# Designing a minibinder against the ascorbate-specific PTS system EIIA component

A phenylalanine at the end of a helix, with a tyrosine in the loop just beyond, marks this site on the ascorbate-specific PTS system EIIA component from Fusobacterium. All structures and binding effects described here are inferred by computation, and none has been observed experimentally.

Target sequence: MLEKDIRSKVNIIDSIENWEKAIKLAAKPLLLDNSVTENYVRAMVNNVRKFGAYIVINDTIALAHSRPEDGVMRNCLSLLKINEGVVFDENLGDKVYLIFVLGAVSNRSHIDILLKLMEIIDNHDMVQRLIDATSIATLIEILQEVI

Starting binder, 82 residues: DEARELAEEFLEFLREELKDDVKVFKKELKDNDDDNDDDVKEIKKEYKKVKKFKKRKLKRFFKNNGLDDDELDEEEEELEDQ

The predicted pose of the binder on its target:
């Protein structure tokens, strides 16, 4: 499902200015290969603007997604690791280090991808290995244990 | 007052997402309704995980907005009843 060009879908940066730029950067590989549309990225950002950082699932991880009709062309997943983290909610101050962007063309596919991501998110050791990773190759190896 | 209205909008947003998930699981359960086997158990496990994920979004929303824990418990029960 996600094995094609996986190296271009997993990226590491040191820091980023804010959460909106972080979501856009995390989504950029999926825009470049036409897996999602610009409207899909706008929808994800607009939802967080409206409702706040509800996409922060595990204090350190955000799972950015919107509805398939907002512009998913094929099932896709990206990961952006931010070494210094980024704040999504100024009041809470929690830093997010891992941003997954998820796109699914159907509700069944969405459930499938979500459940696999939850296996990662709920595995404290795997999350720590992702946060501690210093190379894209290591991130990909860890992800491929589940995905 | 504005926070109350936003919470109602967010709950509707989550309920619409959950409705789509429920349709998937209801269809799969119907397709296997003669089975008391591992497939039915797995479908129910997946559904519980999806509902737990929606509850995590709701909990995060309430935390982000400083909303009342008693109100959160009530809304979590409404999601569970789906």

The binder's first helix lies against target F51, Y54 and I111, and its second reaches target L114, L115 and M118. Each round applies several changes together to the incumbent, the best design so far, and is judged against it. Target residues are always labelled as such, and all others belong to the binder.

## Round 1: F10L/E17Q/E46F

F10L/E17Q/E46F is expected to hurt binding severely. In the incumbent, F10 rests against target F51 and Y54, E17 grazes target H65 and R67, and E46 forms a salt bridge with target R108. The variant cannot be placed reliably, so its contacts are unknown. Losing the ring at position 10 is one possible cause.

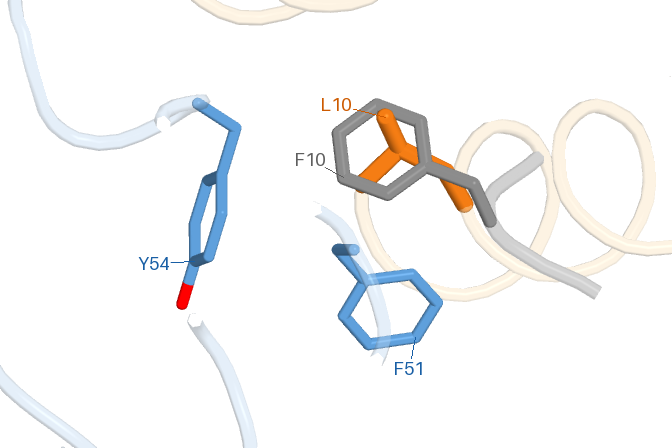
F10L beside target F51 and Y54, with the old side chain in gray, the new one in orange and target residues in blue. Throughout, dashed lines are the polar contacts of just the one model drawn; some don't hold up in repeat predictions, and the text doesn't count them.

## Round 2: F10Q/F25A/E28D

With F10Q/F25A/E28D, a large loss is expected. Again no dependable complex emerges. The changes remove the rings that meet target F51 and Y54 (F10) and target I111 (F25), and shorten the acid paired with target R108. The reduced nonpolar surface is a likely contributor.

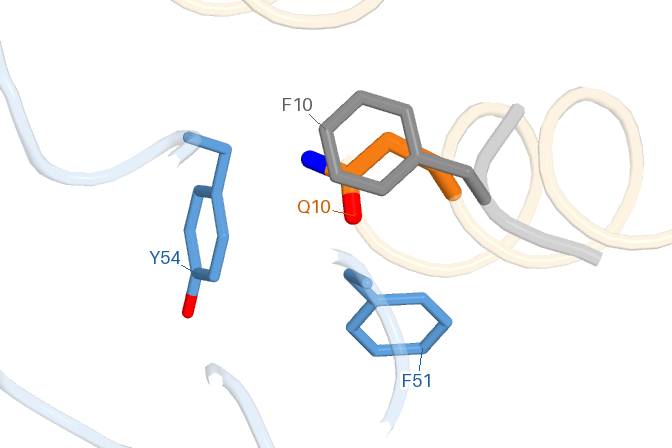
F10Q near target F51 and Y54.

## Round 3: E46N/K57Q/R60Q/N65H

E46N/K57Q/R60Q/N65H is expected to help, and all four changes pass into the new incumbent. N46 gives up the salt bridge to target R108 but stays against target L115. Q57 loses the hydrogen bond to target H65, and Q60 the salt bridges to target D59 and D94, yet both still touch target Y54. H65 hydrogen-bonds to the backbone of target F51, a residue that N65 only brushed.

Those salt bridges are evidently dispensable in this combination. Neutral amides may be easier than charges to shield from water beside nonpolar residues, although no change can be credited individually.

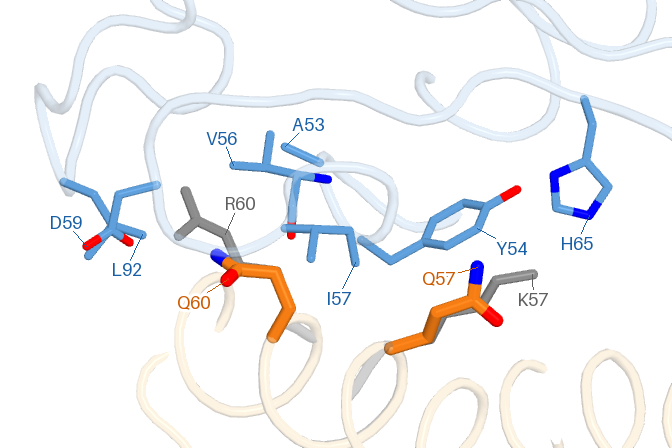
R60Q and K57Q among target Y54, V56, D59 and H65.

## Round 4: E9Q/F10H/R56K/Q60T

E9Q/F10H/R56K/Q60T is expected to hurt badly. The binding mode becomes too uncertain to read. Q9 lacks the charge that paired E9 with target K50, and H10 offers a more polar ring to target F51 and Y54. Shorter side chains also replace R56, the partner of target D122, and Q60, which lay along target Y54 and V56.

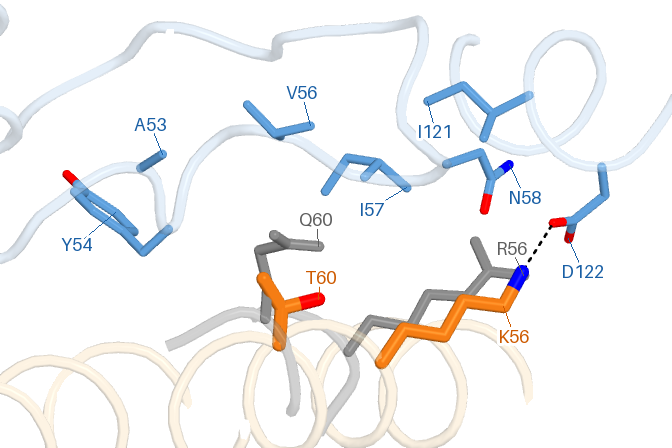
Q60T and R56K near target Y54, V56 and D122.

## Round 5: E9R/E17D/N64R

Binding is expected to suffer heavily from E9R/E17D/N64R. D17 gains a salt bridge to target R67 and R64 one to target D89, but R64 loses the hydrogen bond N64 made to the backbone of target Y54. R9 abandons the bridge to target K50 and only skims target F51. Reversing the charge near that lysine may outweigh the new pairs.

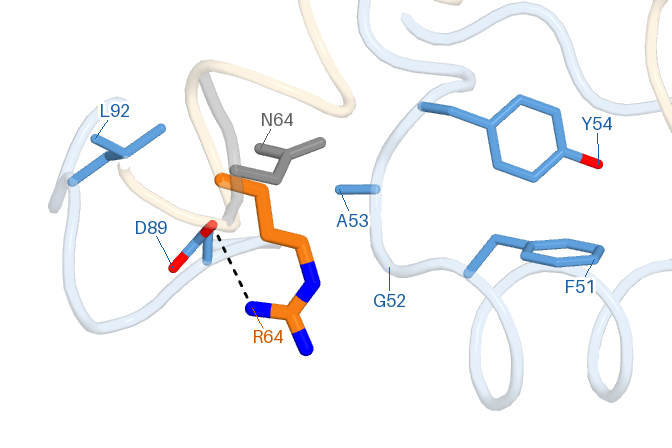
N64R beside target G52, A53, Y54 and D89.

## Round 6: D20H/F25Y/K63Q

D20H/F25Y/K63Q is expected to hurt. H20 trades the salt bridge with target R67 for a backbone hydrogen bond with target N107. Y25 does not maintain the contact F25 had with target I111, perhaps because its hydroxyl prefers water. Q63 loses the bridge to target D59 and most of the contact with target L92.

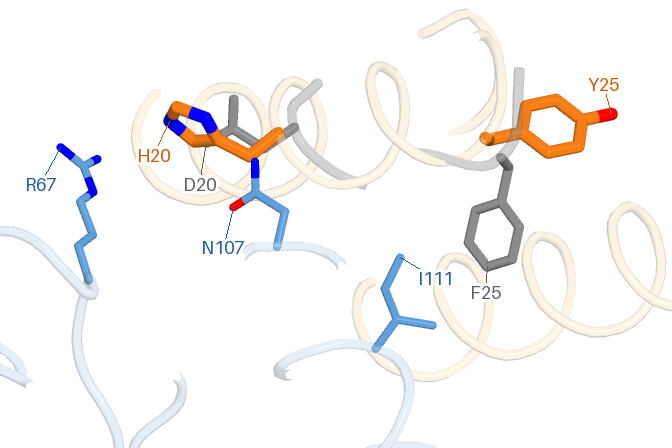
D20H and F25Y near target R67, N107 and I111.

## Round 7: L6F/E16P/F53D

For L6F/E16P/F53D, the expected harm is large. No trustworthy pose is found. F53 had occupied a nonpolar patch formed by target I57, L63, L114 and M118, where an aspartate would be costly to bury. Proline may also distort the first helix near target R67, while F6 adds bulk beside target F51.

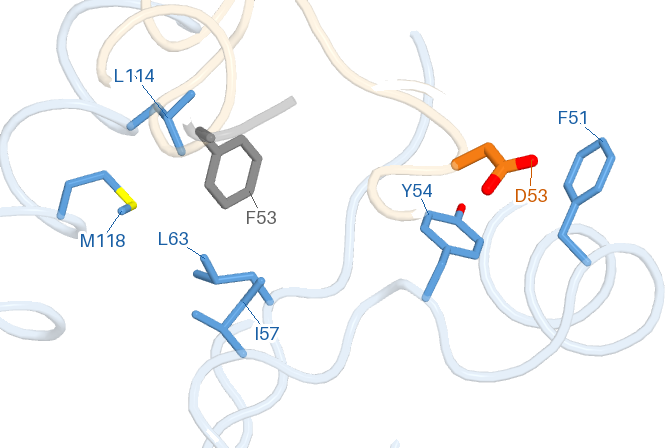
F53D, with the variant laid onto the earlier design's pose, among target I57, L63, L114 and M118.

## Round 8: L6M/E17L/E28D

The set L6M/E17L/E28D is expected to weaken binding. M6 still meets target F51, D28 keeps the salt bridge to target R108, and L17 lies against target R67, which E17 only grazed. These contacts do not explain the loss.

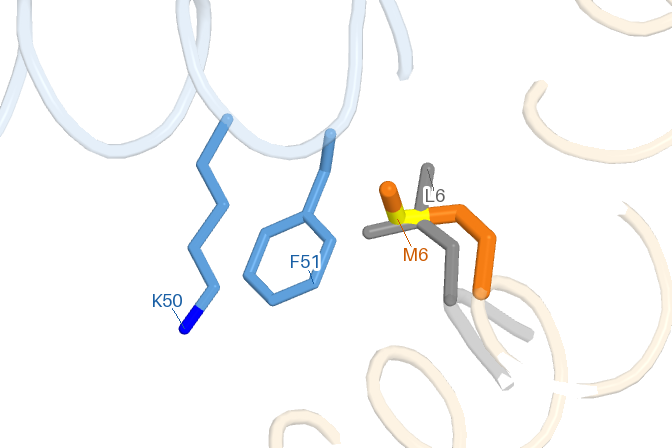
L6M next to target K50 and F51.

## Round 9: E28D/N64S/E78Q

E28D/N64S/E78Q is expected to make little difference, and the incumbent stays. D28 again reaches target R108, suggesting that either acid serves. S64 retains the hydrogen bond to target D89, while losing contact with target A53 and the backbone of target Y54. Position 78, in the third helix, has no lasting contact before or after.

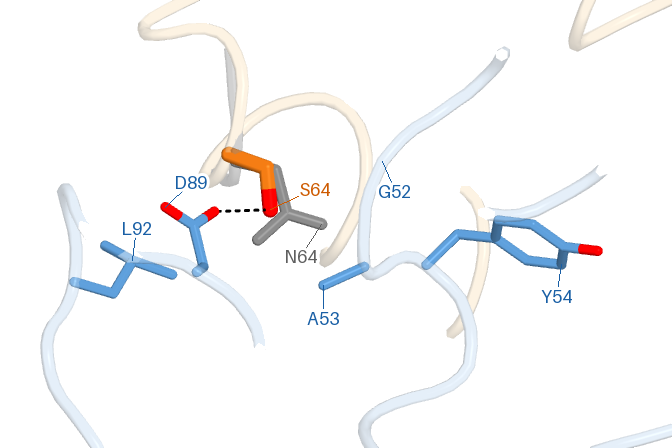
N64S near target A53, Y54 and D89.

## Round 10: L6F/E16F/D20S/Q60K

A loss is expected from L6F/E16F/D20S/Q60K. F6 remains against target F51, F16 settles against target R67, and K60 adds a salt bridge to target D94. However, S20 gives up the bridge to target R67, and K63 loses its own to target D59. Both pairs also vanished in round 6, so they may be worth more than the gains.

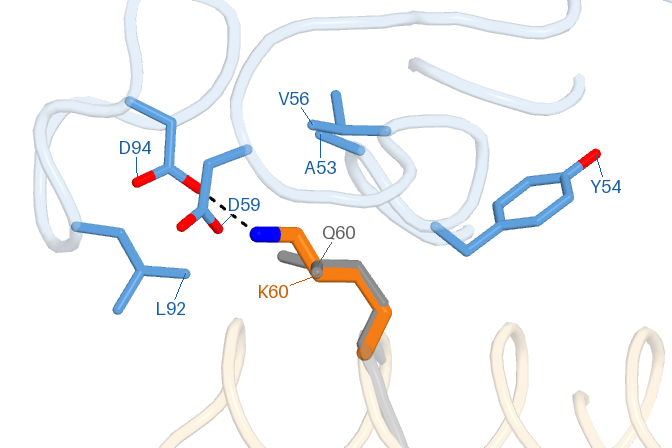
Q60K among target Y54, V56, D59 and D94.

## Round 11: L6T/R56W/K63L/H65V

L6T/R56W/K63L/H65V is expected to hurt substantially. W56 spreads across target I57, M118, I121 and D122 but cannot form the arginine's salt bridge, although K52 now pairs with target D122. T6 largely withdraws from target F51, L63 loses the bridge to target D59, and V65 loses the hydrogen bond to the backbone of target F51. The broad tryptophan contact apparently fails to compensate.

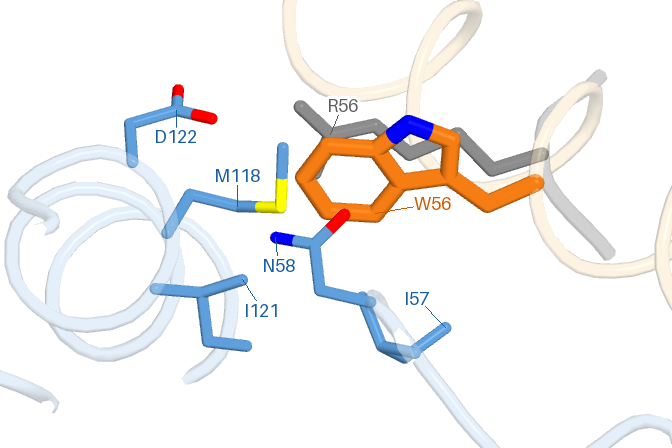
R56W against target I57, M118, I121 and D122.

## Round 12: L6M/E17Q/F25Y/Q60N

L6M/E17Q/F25Y/Q60N carries a large expected penalty. M6 touches target K50 as well as F51, but Q17 has no stable partner and Y25 again leaves target I111. The shorter N60 exchanges contact with target Y54 and V56 for a hydrogen bond to the latter's backbone. Thinner coverage of nonpolar surface could account for the result.

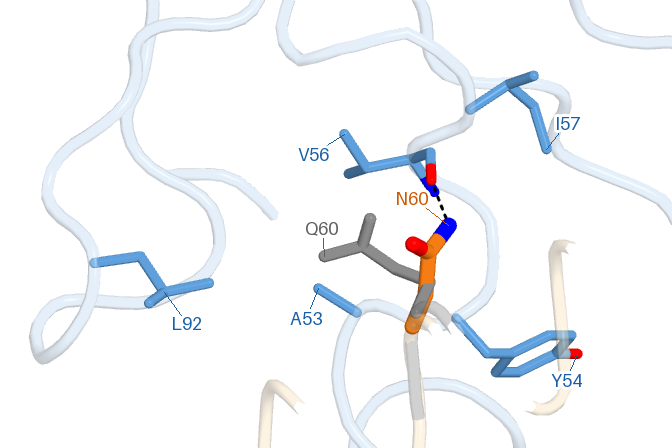
N60 of the Q60N change near target Y54 and V56.

## Round 13: F10K/E28R/F61I

F10K/E28R/F61I is expected to hurt greatly. K10 hydrogen-bonds to the backbone of target F51 but loses target Y54. I61 no longer reaches target F51, and L6 also slips off it, suggesting that the cluster around this ring has loosened. R28 finds target D112 and the backbone of target R108, but puts a positive charge beside that arginine.

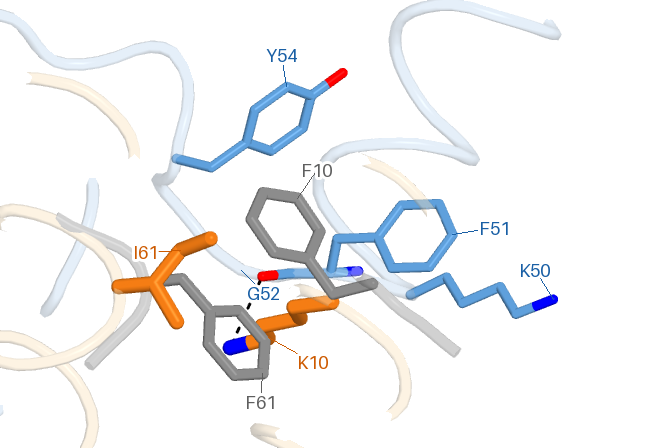
F10K and F61I around target F51 and Y54.

## Round 14: F10M/D21M/F53W/F61V

With F10M/D21M/F53W/F61V, binding is expected to weaken sharply. M10 keeps both aromatic partners, and M21 extends from target I111 to H110 and L114. W53 loses target I57. As in round 13, a β-branched residue at 61 accompanies a retreat from target F51, which V61, L6 and F13 all leave. This points to the cluster depending on F10, F61 or both.

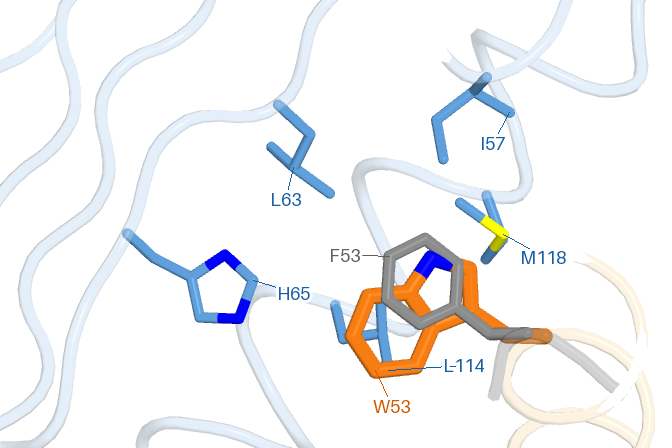
F53W among target I57, L63, L114 and M118.

## Round 15: E28D/K49I/K54Y

E28D/K49I/K54Y is expected to help, and the variant becomes the incumbent with all three changes. D28 preserves the bridge to target R108. I49 touches target M118 as well as L115, offering an uncharged side chain to this nonpolar pair. Y54 lightly meets target H110 and L114, where K54 had no lasting contact. Elsewhere, E17 gains hydrogen bonds to target H65 and H110, and E16 a backbone hydrogen bond with target R67, while F53 loses target I57.

Because E28D was part of a neutral set in round 9, the gain probably comes from replacing one or both lysines.

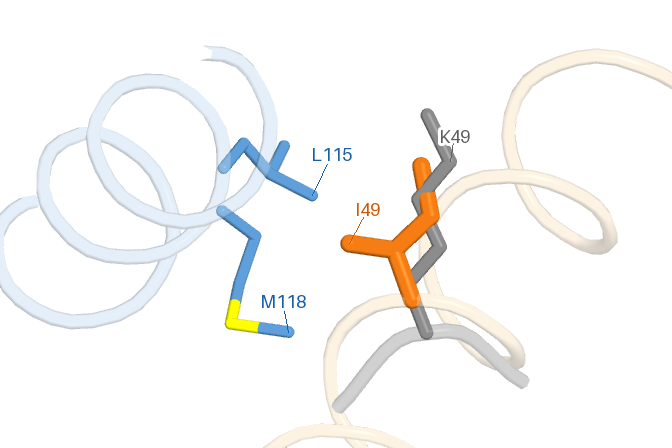
K49I against target L115 and M118.

## Round 16: L6I/F10M/Y54L

L6I/F10M/Y54L is expected to hurt. I6 and M10 both remain against target F51, but L54 loses the tyrosine's light contact with target H110 and L114. The hydrogen bonds of E16 with target R67 and D21 with target H110 also disappear. Methionine may be a poorer match for the target's rings even when it reaches them, though its effect is not isolated.

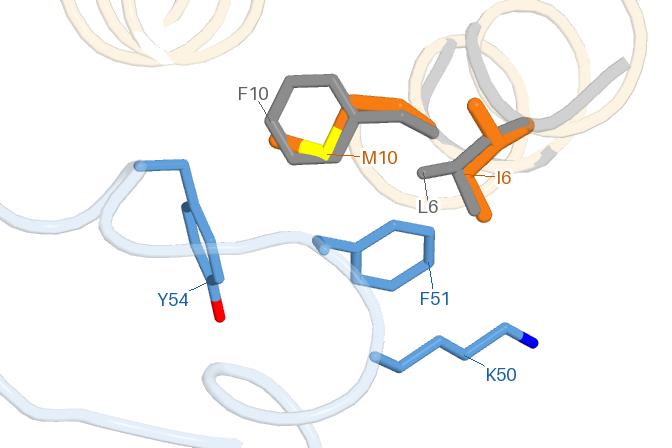
F10M and L6I beside target K50, F51 and Y54.

## Round 17: D21L/F53Y/N64I

No clear effect is expected from D21L/F53Y/N64I, so the incumbent remains. Y53 keeps the phenylalanine's contacts, recovers target I57 and hydrogen-bonds to target H65. L21 swaps a hydrogen bond to target H110 for broader nonpolar contact. I64 still touches target A53 but loses the hydrogen bonds to its backbone and to target D89. Gains and losses may cancel.

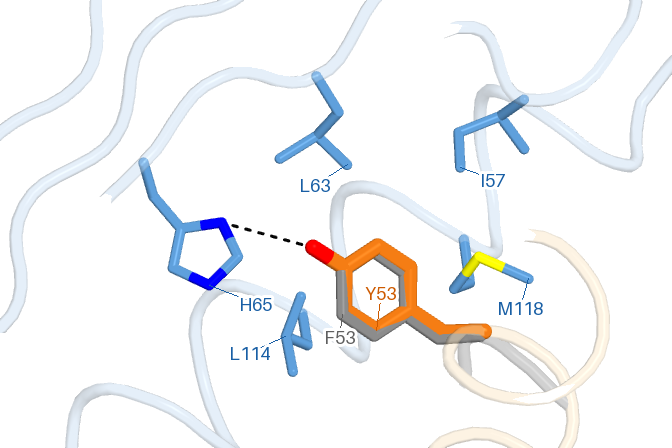
F53Y among target I57, L63, H65, L114 and M118.

## Round 18: E17W/V24W/K63Y/N64Y

The combination E17W/V24W/K63Y/N64Y is expected to hurt. W17 covers target H65, S66, R67 and H110 but loses the glutamate's hydrogen bonds, and W24 loses target N107. Y63 replaces salt bridges to target D59 and D94 with a hydrogen bond to D94, while Y64 forfeits the asparagine's hydrogen bonds. Large rings seem a poor substitute for polar pairing in these parts of the site.

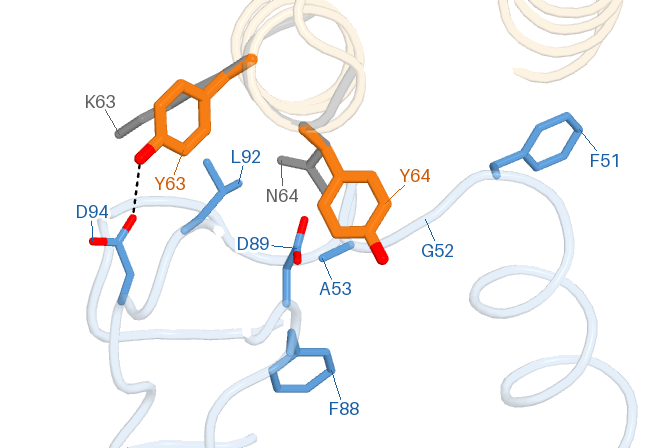
N64Y and K63Y near target A53, D89, L92 and D94.

## Round 19: N46W/Q57L/F61L

Weaker binding is expected for N46W/Q57L/F61L. W46 adds target I111 to its contact with target L115, L57 stays against target Y54, and L61 against target F51. Farther away, E17 loses target H110 and E16 its hydrogen bond with target R67. The local contacts give no clear explanation, though a small shift in pose may contribute.

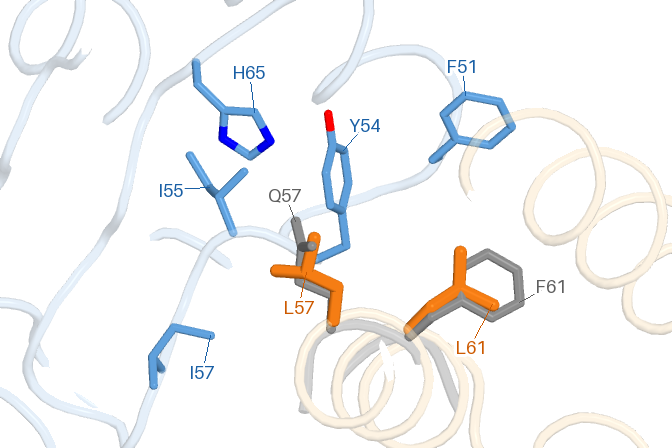
Q57L and F61L beside target F51 and Y54.

## The final design

The best design is that of round 15, which carries E28D/N46 in place of E46 together with K49I/K54Y/K57Q/R60Q/N65H. It is predicted to bind better than the starting design, and its interface is modelled with confidence.

Final sequence: DEARELAEEFLEFLREELKDDVKVFKKDLKDNDDDNDDDVKEIKKNYKIVKKFYKRQLKQFFKNHGLDDDELDEEEEELEDQ

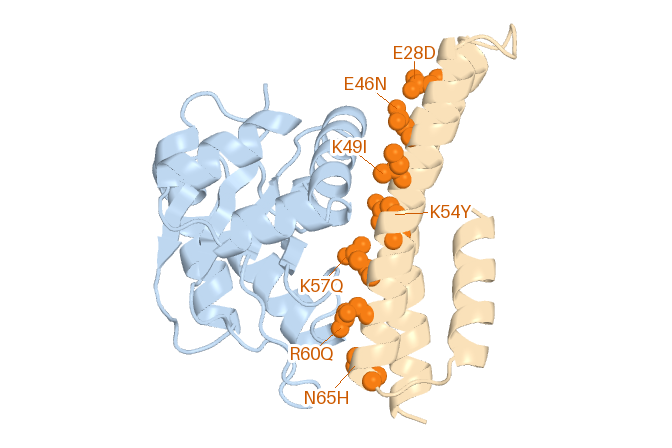
The whole final complex, with the target in pale blue, the binder in pale orange and side chains that differ from the start as orange spheres.

## What the target wants from a binder

The predictions favor a nonpolar, largely aromatic cluster around target F51 and Y54, supplied by L6, F10, F13 and F61, with glutamines at 57 and 60 alongside. Every variant that altered 6, 10 or 61 fares worse, though always with other changes present. The second nonpolar region appears to suit phenylalanine or tyrosine at 53 against target L63, L114 and M118, isoleucine at 49 against target L115 and M118, and V24 and F25 against target I111. N46 and the binder's Y54 each belong to a favored set.

Around these regions, the predictions favor complementary charges: acids at 9, 20 and 28 for target K50, R67 and R108, K52 and R56 for target D122, and K63 for target D59 and D94. E17 supplies hydrogen bonds to target H65 and H110, while position 64 appears to tolerate serine or isoleucine in place of asparagine.

The predictions argue against charges in the nonpolar patches, positive residues facing target K50 or R108, β-branched residues at 61, tyrosine at 25, and large rings in place of polar pairs. An added salt bridge or a broader contact does not by itself signal better predicted binding.